Engineer: The binder covers an aspartate-rich helical surface and neighbouring aromatic-bearing loops on a DUF4259 domain-containing protein.

Target sequence: MGTWDIGPFDNDTAADWCGTLDDASLEARQGLVHDTLAGAVGTTDELDADVAAEAVAAAALVATQFPGGERAHPHYGPDEPLPDLTGLRALALQTLDRVVTEPSELLELWEESGEGNLWQSGIDRLRTVLAPTPPGEQLAPNLLPAAPVDAPGRPS

Starting 82-residue minibinder: SKWKERYLKRAIYDAPKFPLLIELARAEGNREAERGGKRFLEVLAEYLRTRDERVLDELIVLFRGFKAKFLPPVYAAARRRQ

Predicted starting complex, target first:
């Protein structure tokens, strides 16, 4: 399978998998993303590189729906709308942990290429987005930079 | 046909990278990759002139084949040389 860069969508396996999402109905897409993630997590023997590549793309799509998530590649990611994937947050994180845990064919290939550190840094960025939010997540009211708490339009 | 439209968009998007990648293939002595990249650019130009579906079919085969010849280390080296 062709691979040309370290990103989640920079390979033919991920790009073709995104095409299967586009070809499915909107209602079916959440299940396809779920099943791709679960398939990787559920693999206790050698994780095939193709299964892992699809799973990394699926996790990247989940990550797009959380703060700090990078958008999917505009040309190699999916073209069609995605449903709410936020319920898959924990599964996506487990998936990324599995992909970087031996036995993993994709991990072995990246390490053999000499670009394993860069690839894993991209995986770590996804993990950071998907990890539970630290205590104290911002819940402050919508305040203008110079406006007092008595913003116009709110009765006091 | 949606699959072909997706790959045409990708080919157009990536086409500006091909001159550098062809140069790298030449410098490494990879004659097959050099020929493939040059042929891709020729067929892309032909498709844009003619919009012939048979030319599109050939373009997609060349595009996927050329990208498969570049491993991440080669592509990373191309980025560093820019």
């Amino acid at each position: 399978m062709g691979t040309w860069d370290i990103g989640p969508f920079d390979n033919d396996t991920a790009a073709d998998w995104c095409g299967t999402l586009d070809d499915a109905s909107l209602e079916a897409r959440q299940g396809l993303v779920h099943d791709t993630l679960a398939g990787a997590v559920g693999t206790t023997d050698e994780l095939d590189a193709d299964v892992a590549a699809e799973a990394v793309a699926a996790a990247a799509l989940v990550a797009t729906q959380f703060p700090g998530g990078e958008r999917a590649h505009p040309h190699y990611g999916p073209d069609e709308p995605l449903p709410d994937l936020t319920g898959l947050r924990a599964l996506a994180l487990q998936t990324l942990d599995r992909v970087v845990t031996e036995p993993s064919e994709l991990l072995e290939l990246w390490e053999e290429s000499g670009e394993g550190n860069l690839w894993q840094s991209g995986i770590d960025r996804l993990r950071t987005v998907l990890a539970p939010t630290p205590p104290g997540e911002q819940l402050a009211p919508n305040l203008l930079p110079a406006a007092p708490v008595d913003a116009p339009g709110r009765p006091s | 046909s949606k699959w072909k439209e997706r790959y045409l968009k990708r080919a157009i998007y990536d086409a500006p990278k091909f001159p550098l990648l062809i140069e790298l293939a030449r410098a490494e002595g990879n004659r097959e990759a050099e020929r493939g990249g040059k042929r891709f650019l020729e067929v892309l130009a032909e498709y844009l002139r003619t919009r012939d579906e048979r030319v599109l079919d050939e373009l997609i085969v060349l595009f996927r084949g050329f990208k498969a010849k570049f491993l991440p280390p080669v592509y990373a080296a191309a980025r560093r040389r820019q």

Analyst: Every structure and binding outcome here is computed, not measured.

Engineer: The binder's R64 forms a salt bridge with target D16, K67 rests on target W4 and hydrogen-bonds to Y76, and P72 grazes target T3. Does binding get worse or better with R64S/K67E/P72Q?

Analyst: Far worse, the prediction says, with no reliable bound arrangement. Removing one positive charge and reversing another probably suits this acidic surface poorly.

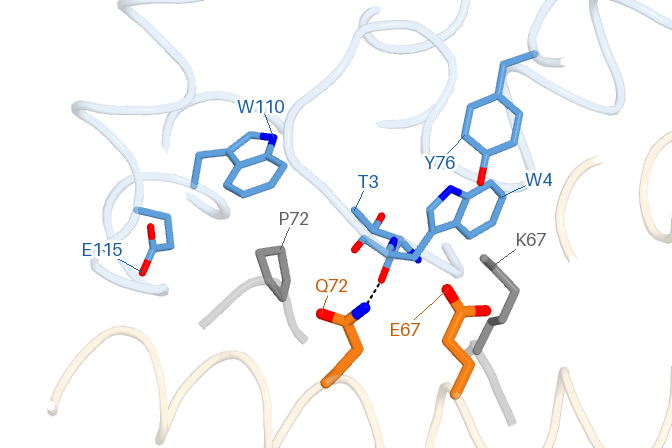
K67E/P72Q near target T3, W4 and Y76, with old side chains gray, new ones orange and target residues blue. Each close-up shows one of several predicted models, with close polar atoms joined by dashes; the text goes by what most predictions agree on, which may be fewer bonds.

Engineer: Binder R10 lies against target H75 and Y76, hydrogen-bonding to the H75 backbone, while binder Y75 covers target W4 and D5. How's binding affected by R10P/P72V/Y75I?

Analyst: Very negatively, as modelled. The binder can't be placed with confidence. Proline lacks a backbone hydrogen-bond donor and may disrupt helix 1, though the other substitutions could contribute.

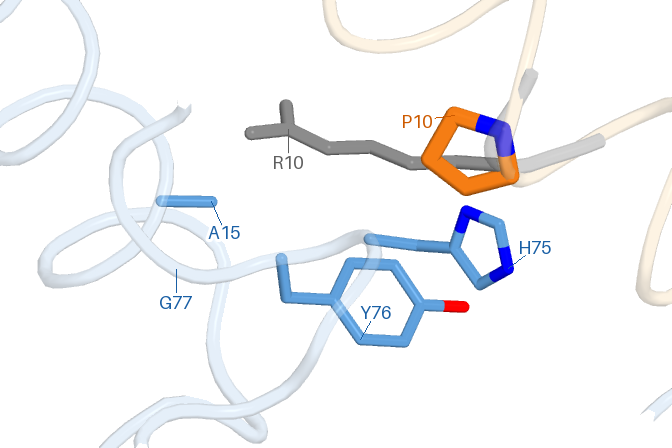
R10P beside target H75 and Y76.

Engineer: Binder R6 meets target G19 and pairs with D23, and binder A76 skims target E115. What does R6P/Y75F/A76L do to the strength of the complex?

Analyst: It's predicted to weaken it greatly, and no convincing complex emerges. Trading a salt-bridging arginine for a helix breaker is a plausible cause.

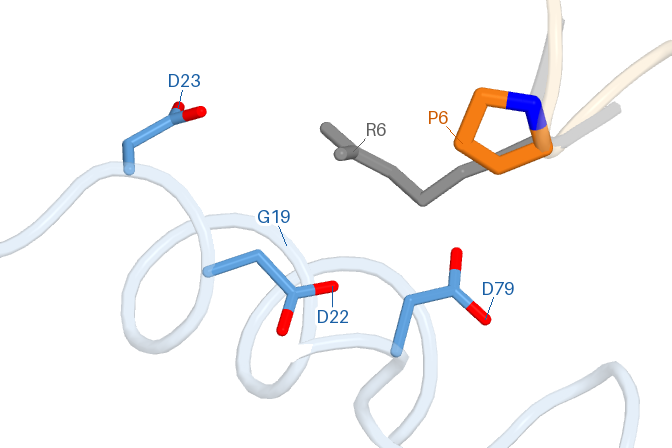
R6P near target G19, D22 and D23.

Engineer: Is binding worse or better with R10L/P72G/V74L? It replaces the arginine on target H75, the proline near T3 and a valine without lasting contact.

Analyst: Better, by prediction, making this the best design so far. L10 still lies against target H75 and Y76. G72 brushes target W4, and binder R6 trades its D23 bridge for contact with target C18 and hydrogen bonds to the A15 and Y76 backbones. Leucine may suit the aromatic rings, but no substitution is isolated.

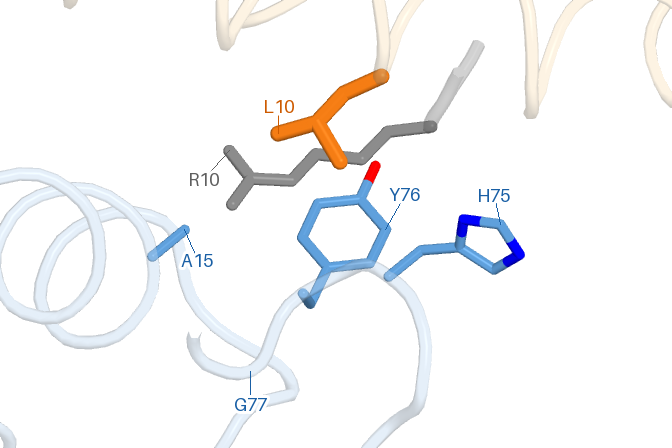
R10L beside target A15, H75 and Y76.

Engineer: Building on that, how's binding affected by Y7F/L10I/F63I? Binder Y7 hydrogen-bonds to target D12 and D16, and F63 just reaches target Y76.

Analyst: Negatively, by a large predicted margin. F7 and I63 hold no lasting contact, and I10 keeps target Y76 but loses H75, although binder K17 gains a hydrogen bond to Y76. Isoleucine, branched near the backbone, may fit this loop less well.

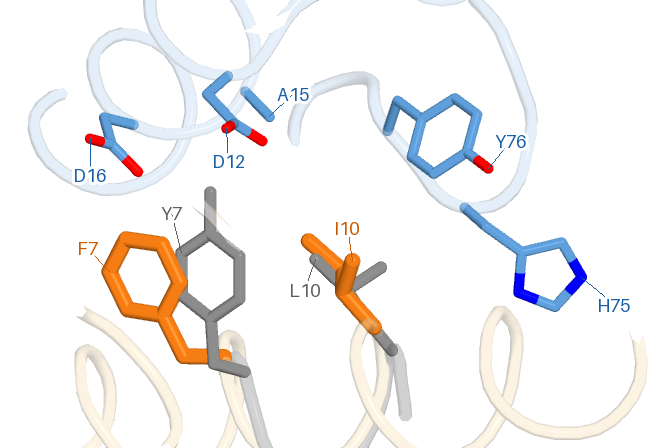
Y7F/L10I near target D12, D16, H75 and Y76.

Engineer: What does Y7Q/L20V/K69R do to the complex? Of these, only Y7 engages the target, at D12 and D16.

Analyst: Strengthens it greatly, as computed, so this becomes the best design so far. Yet Q7 only grazes target D16, V20 and R69 make no steady contact, and binder R6 leaves target C18. The contacts don't explain the gain.

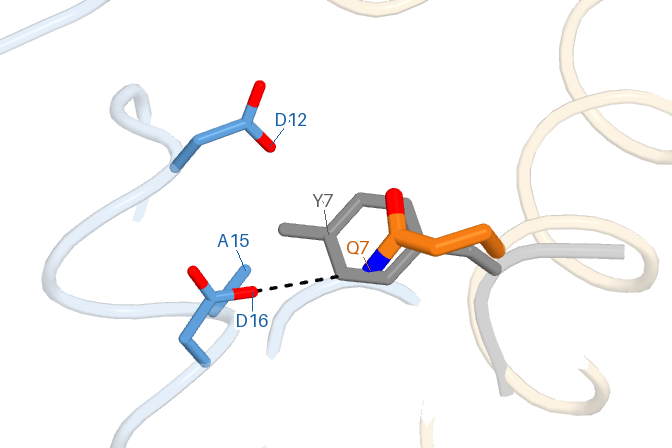
Y7Q near target D12 and D16.

Engineer: From there, does K2Y/L10F/F63W make binding worse or better? K2 lightly touches target D23, L10 spans target H75 and Y76, and F63 skims the latter.

Analyst: Much worse, most likely. Y2 hydrogen-bonds to target D22 and D79, F10 adds target A15, and W63 brushes target D12. But target Y76 loses its packing with binder D14 and its hydrogen bond from K67. Bulkier rings may unsettle that cluster.

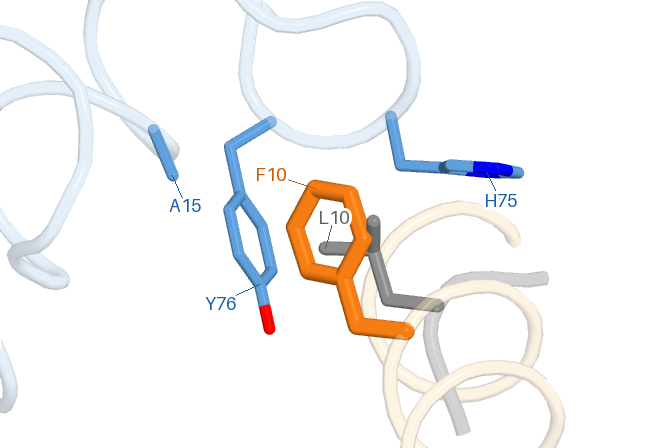
L10F beside target A15, H75 and Y76.

Engineer: Binder R64 and K67 form salt bridges with target D16 and D12, respectively. How's binding affected by F63R/R64V/K67M?

Analyst: Very negatively in the prediction, which finds no dependable placement. Neutral side chains can't make those bridges, and arginine at 63 apparently can't compensate.

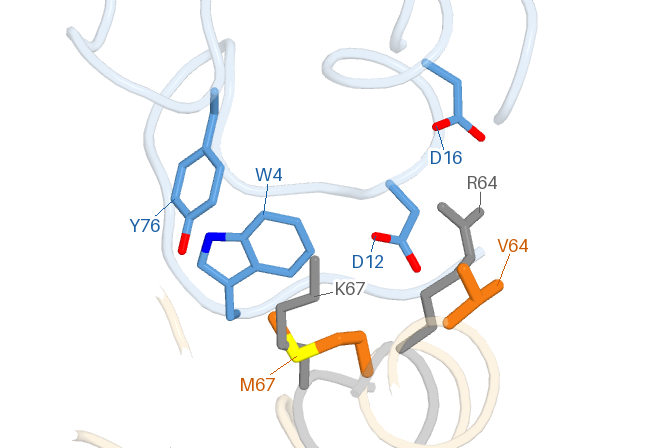
R64V/K67M near target W4, D12, D16 and Y76.

Engineer: What does W3R/R64N/K67W do to the complex? It replaces those same bridging residues and binder W3, which hydrogen-bonds to target D16.

Analyst: Weakens it sharply, as modelled. The binder shifts, R3 pairs with target D23, N64 disengages, and W67 scarcely reaches target D12. A new bridge elsewhere seems a poor replacement for the original pair.

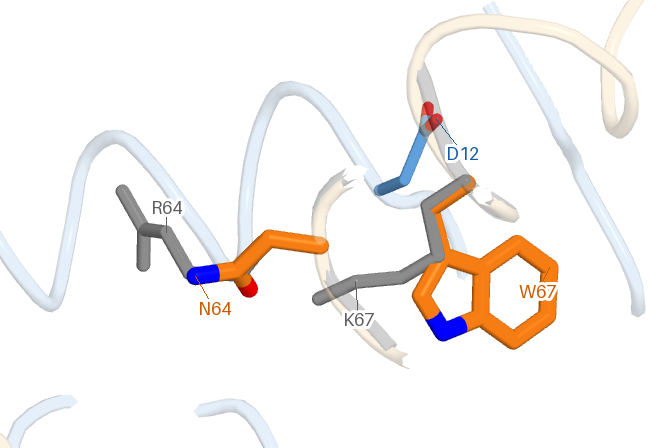
R64N/K67W near target D12, with the old binder laid onto the new pose.

Engineer: Binder V20 has no regular partner, while F63 and G72 graze target Y76 and W4. Is V20K/F63W/G72P worse or better for binding?

Analyst: Worse, the prediction suggests. K20 stays unengaged, W63 still grazes target Y76, P72 settles against target W4, and binder R64 gains a bridge to target D12. These contacts leave the decline unexplained.

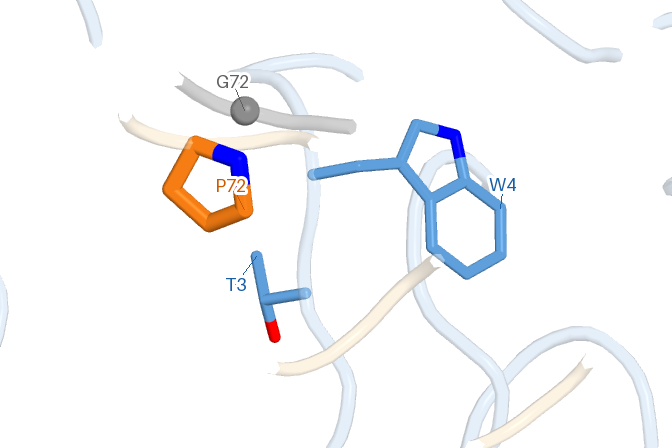
G72P near target T3 and W4.

Engineer: How's binding affected by W3Y/L10I/G72P? W3 bonds to target D16, and L10 covers target H75 and Y76.

Analyst: Negatively, with a large expected loss. Y3 merely skims target D16, I10 loses target H75, P72 brushes target T3, and binder K67 loses its hydrogen bond to target Y76. Several lost interactions probably add up.

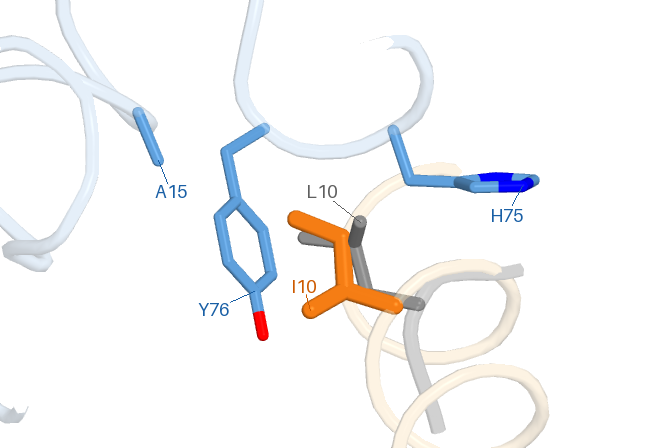
L10I beside target A15, H75 and Y76.

Engineer: What does L24I/K38R/A78R do to the strength of the complex? None of those binder residues consistently touches the target.

Analyst: Nothing notable is predicted, so the variant isn't kept. The replacements also stay off the interface, which probably explains the tolerance.

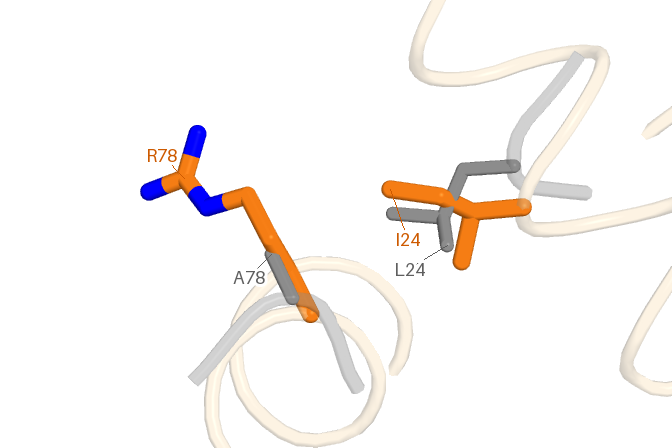
L24I/A78R, with no target residue close enough to draw.

Engineer: Does binding get worse or better with L10I/L59A/R69K? Only L10 has steady partners, target H75 and Y76.

Analyst: Worse, as computed. Isoleucine again loses target H75. Binder K9 and D14 gain hydrogen bonds to the target's H75 backbone and W4, but binder W3 and K67 lose theirs. The recurring H75 loss suggests leucine fits better, though L10I never appears alone.

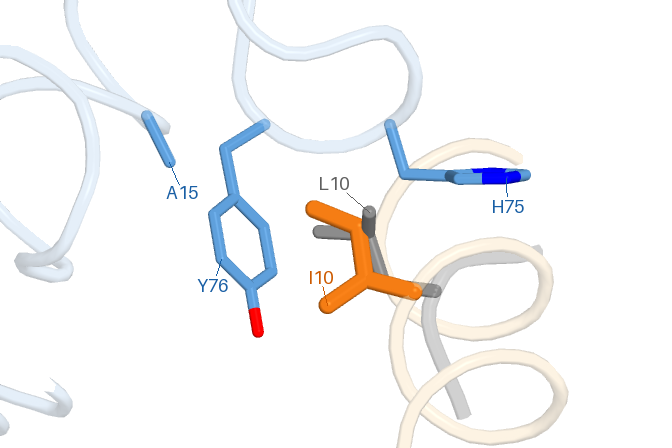
L10I near target H75 and Y76.

Engineer: How's binding affected by W3E/L10R/G72P, which replaces the tryptophan on target D16 and restores two starting residues near target H75 and W4?

Analyst: Very negatively, by prediction. R10 regains its bond to the target's H75 backbone, but E3 sits near target D16, probably repelling it. Binder R6 also loses its bridge to target D22, and Y13 its contact with target Y76.

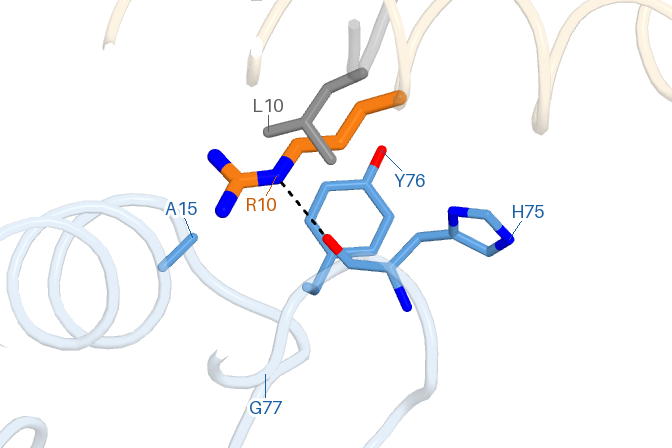
L10R beside target H75, Y76 and G77.

Engineer: Binder Q7 grazes target D16, K9 pairs with target D79, and Y13 lies across target H73, H75 and Y76. What does Q7K/K9N/Y13F do to the complex?

Analyst: It's expected to weaken it severely, and no trustworthy arrangement appears. Losing the salt bridge or the tyrosine hydroxyl could matter, as could lysine at 7, but their effects can't be separated.

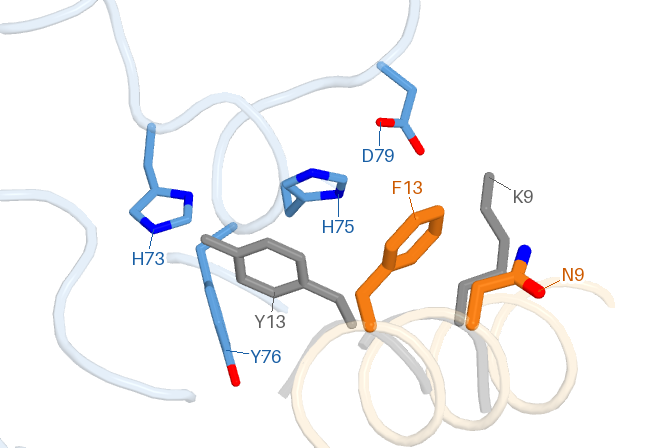
K9N/Y13F near target H73, H75, Y76 and D79, with the variant laid onto the earlier design's pose.

Engineer: Is binding worse or better with L10F/K67R/Y75F? L10 touches target H75 and Y76, K67 target W4, D12 and Y76, and Y75 target W4.

Analyst: Far worse, as modelled. F10 swaps target H75 for A15, while F75 keeps target W4 and adds D5. R67 retains target W4 and D12 but not the hydrogen bond to Y76, which also loses its packing with binder D14. Positive charge alone may be insufficient at 67.

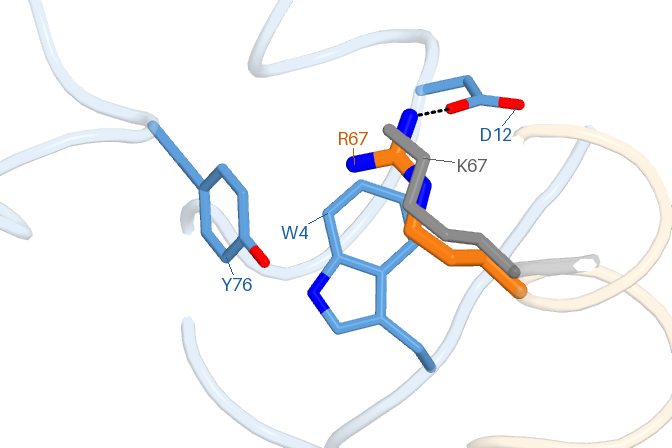
K67R near target W4, D12 and Y76.

Engineer: Which design comes out best overall?

Analyst: The one combining R10L/P72G/V74L with Y7Q/L20V/K69R. It has a confidently modelled interface and is predicted to bind far better than the start.

Its sequence: SKWKERQLKLAIYDAPKFPVLIELARAEGNREAERGGKRFLEVLAEYLRTRDERVLDELIVLFRGFKARFLGPLYAAARRRQ

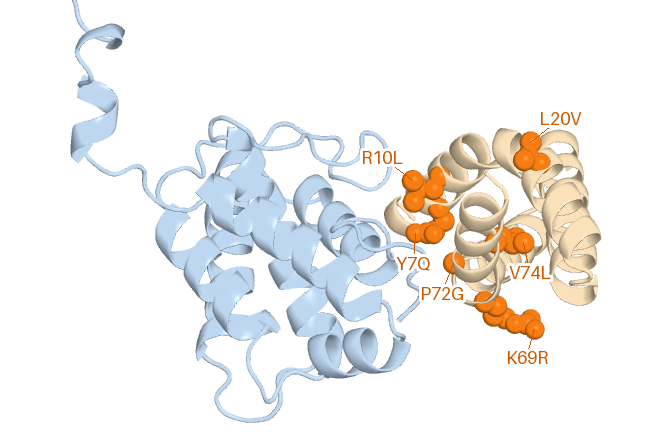
The final complex, with the target pale blue, the binder pale orange and side chains that differ from the start as orange spheres.

Engineer: What does this target want from a binder?

Analyst: The predictions favor positive side chains facing its acids: R6 at target D22 and D23, K9 at target D79, R64 at target D16, and R79 at target E115. Lysine at 67 links target W4, D12 and Y76, and binder W3 donates a hydrogen bond to target D16.

They also favor well-fitted cover for the rings. Binder L10 and Y13 lie over target H75 and Y76, binder D14 hydrogen-bonds to that tyrosine, and binder L71 and Y75 cover target W4. Glutamine at 7 and glycine at 72 accompany the gains, without individual proof.

They disfavor proline within helix 1, an acid at 3, isoleucine or phenylalanine at 10, and losing the positive charges at 64 and 67, although each lesson comes from substitutions made together.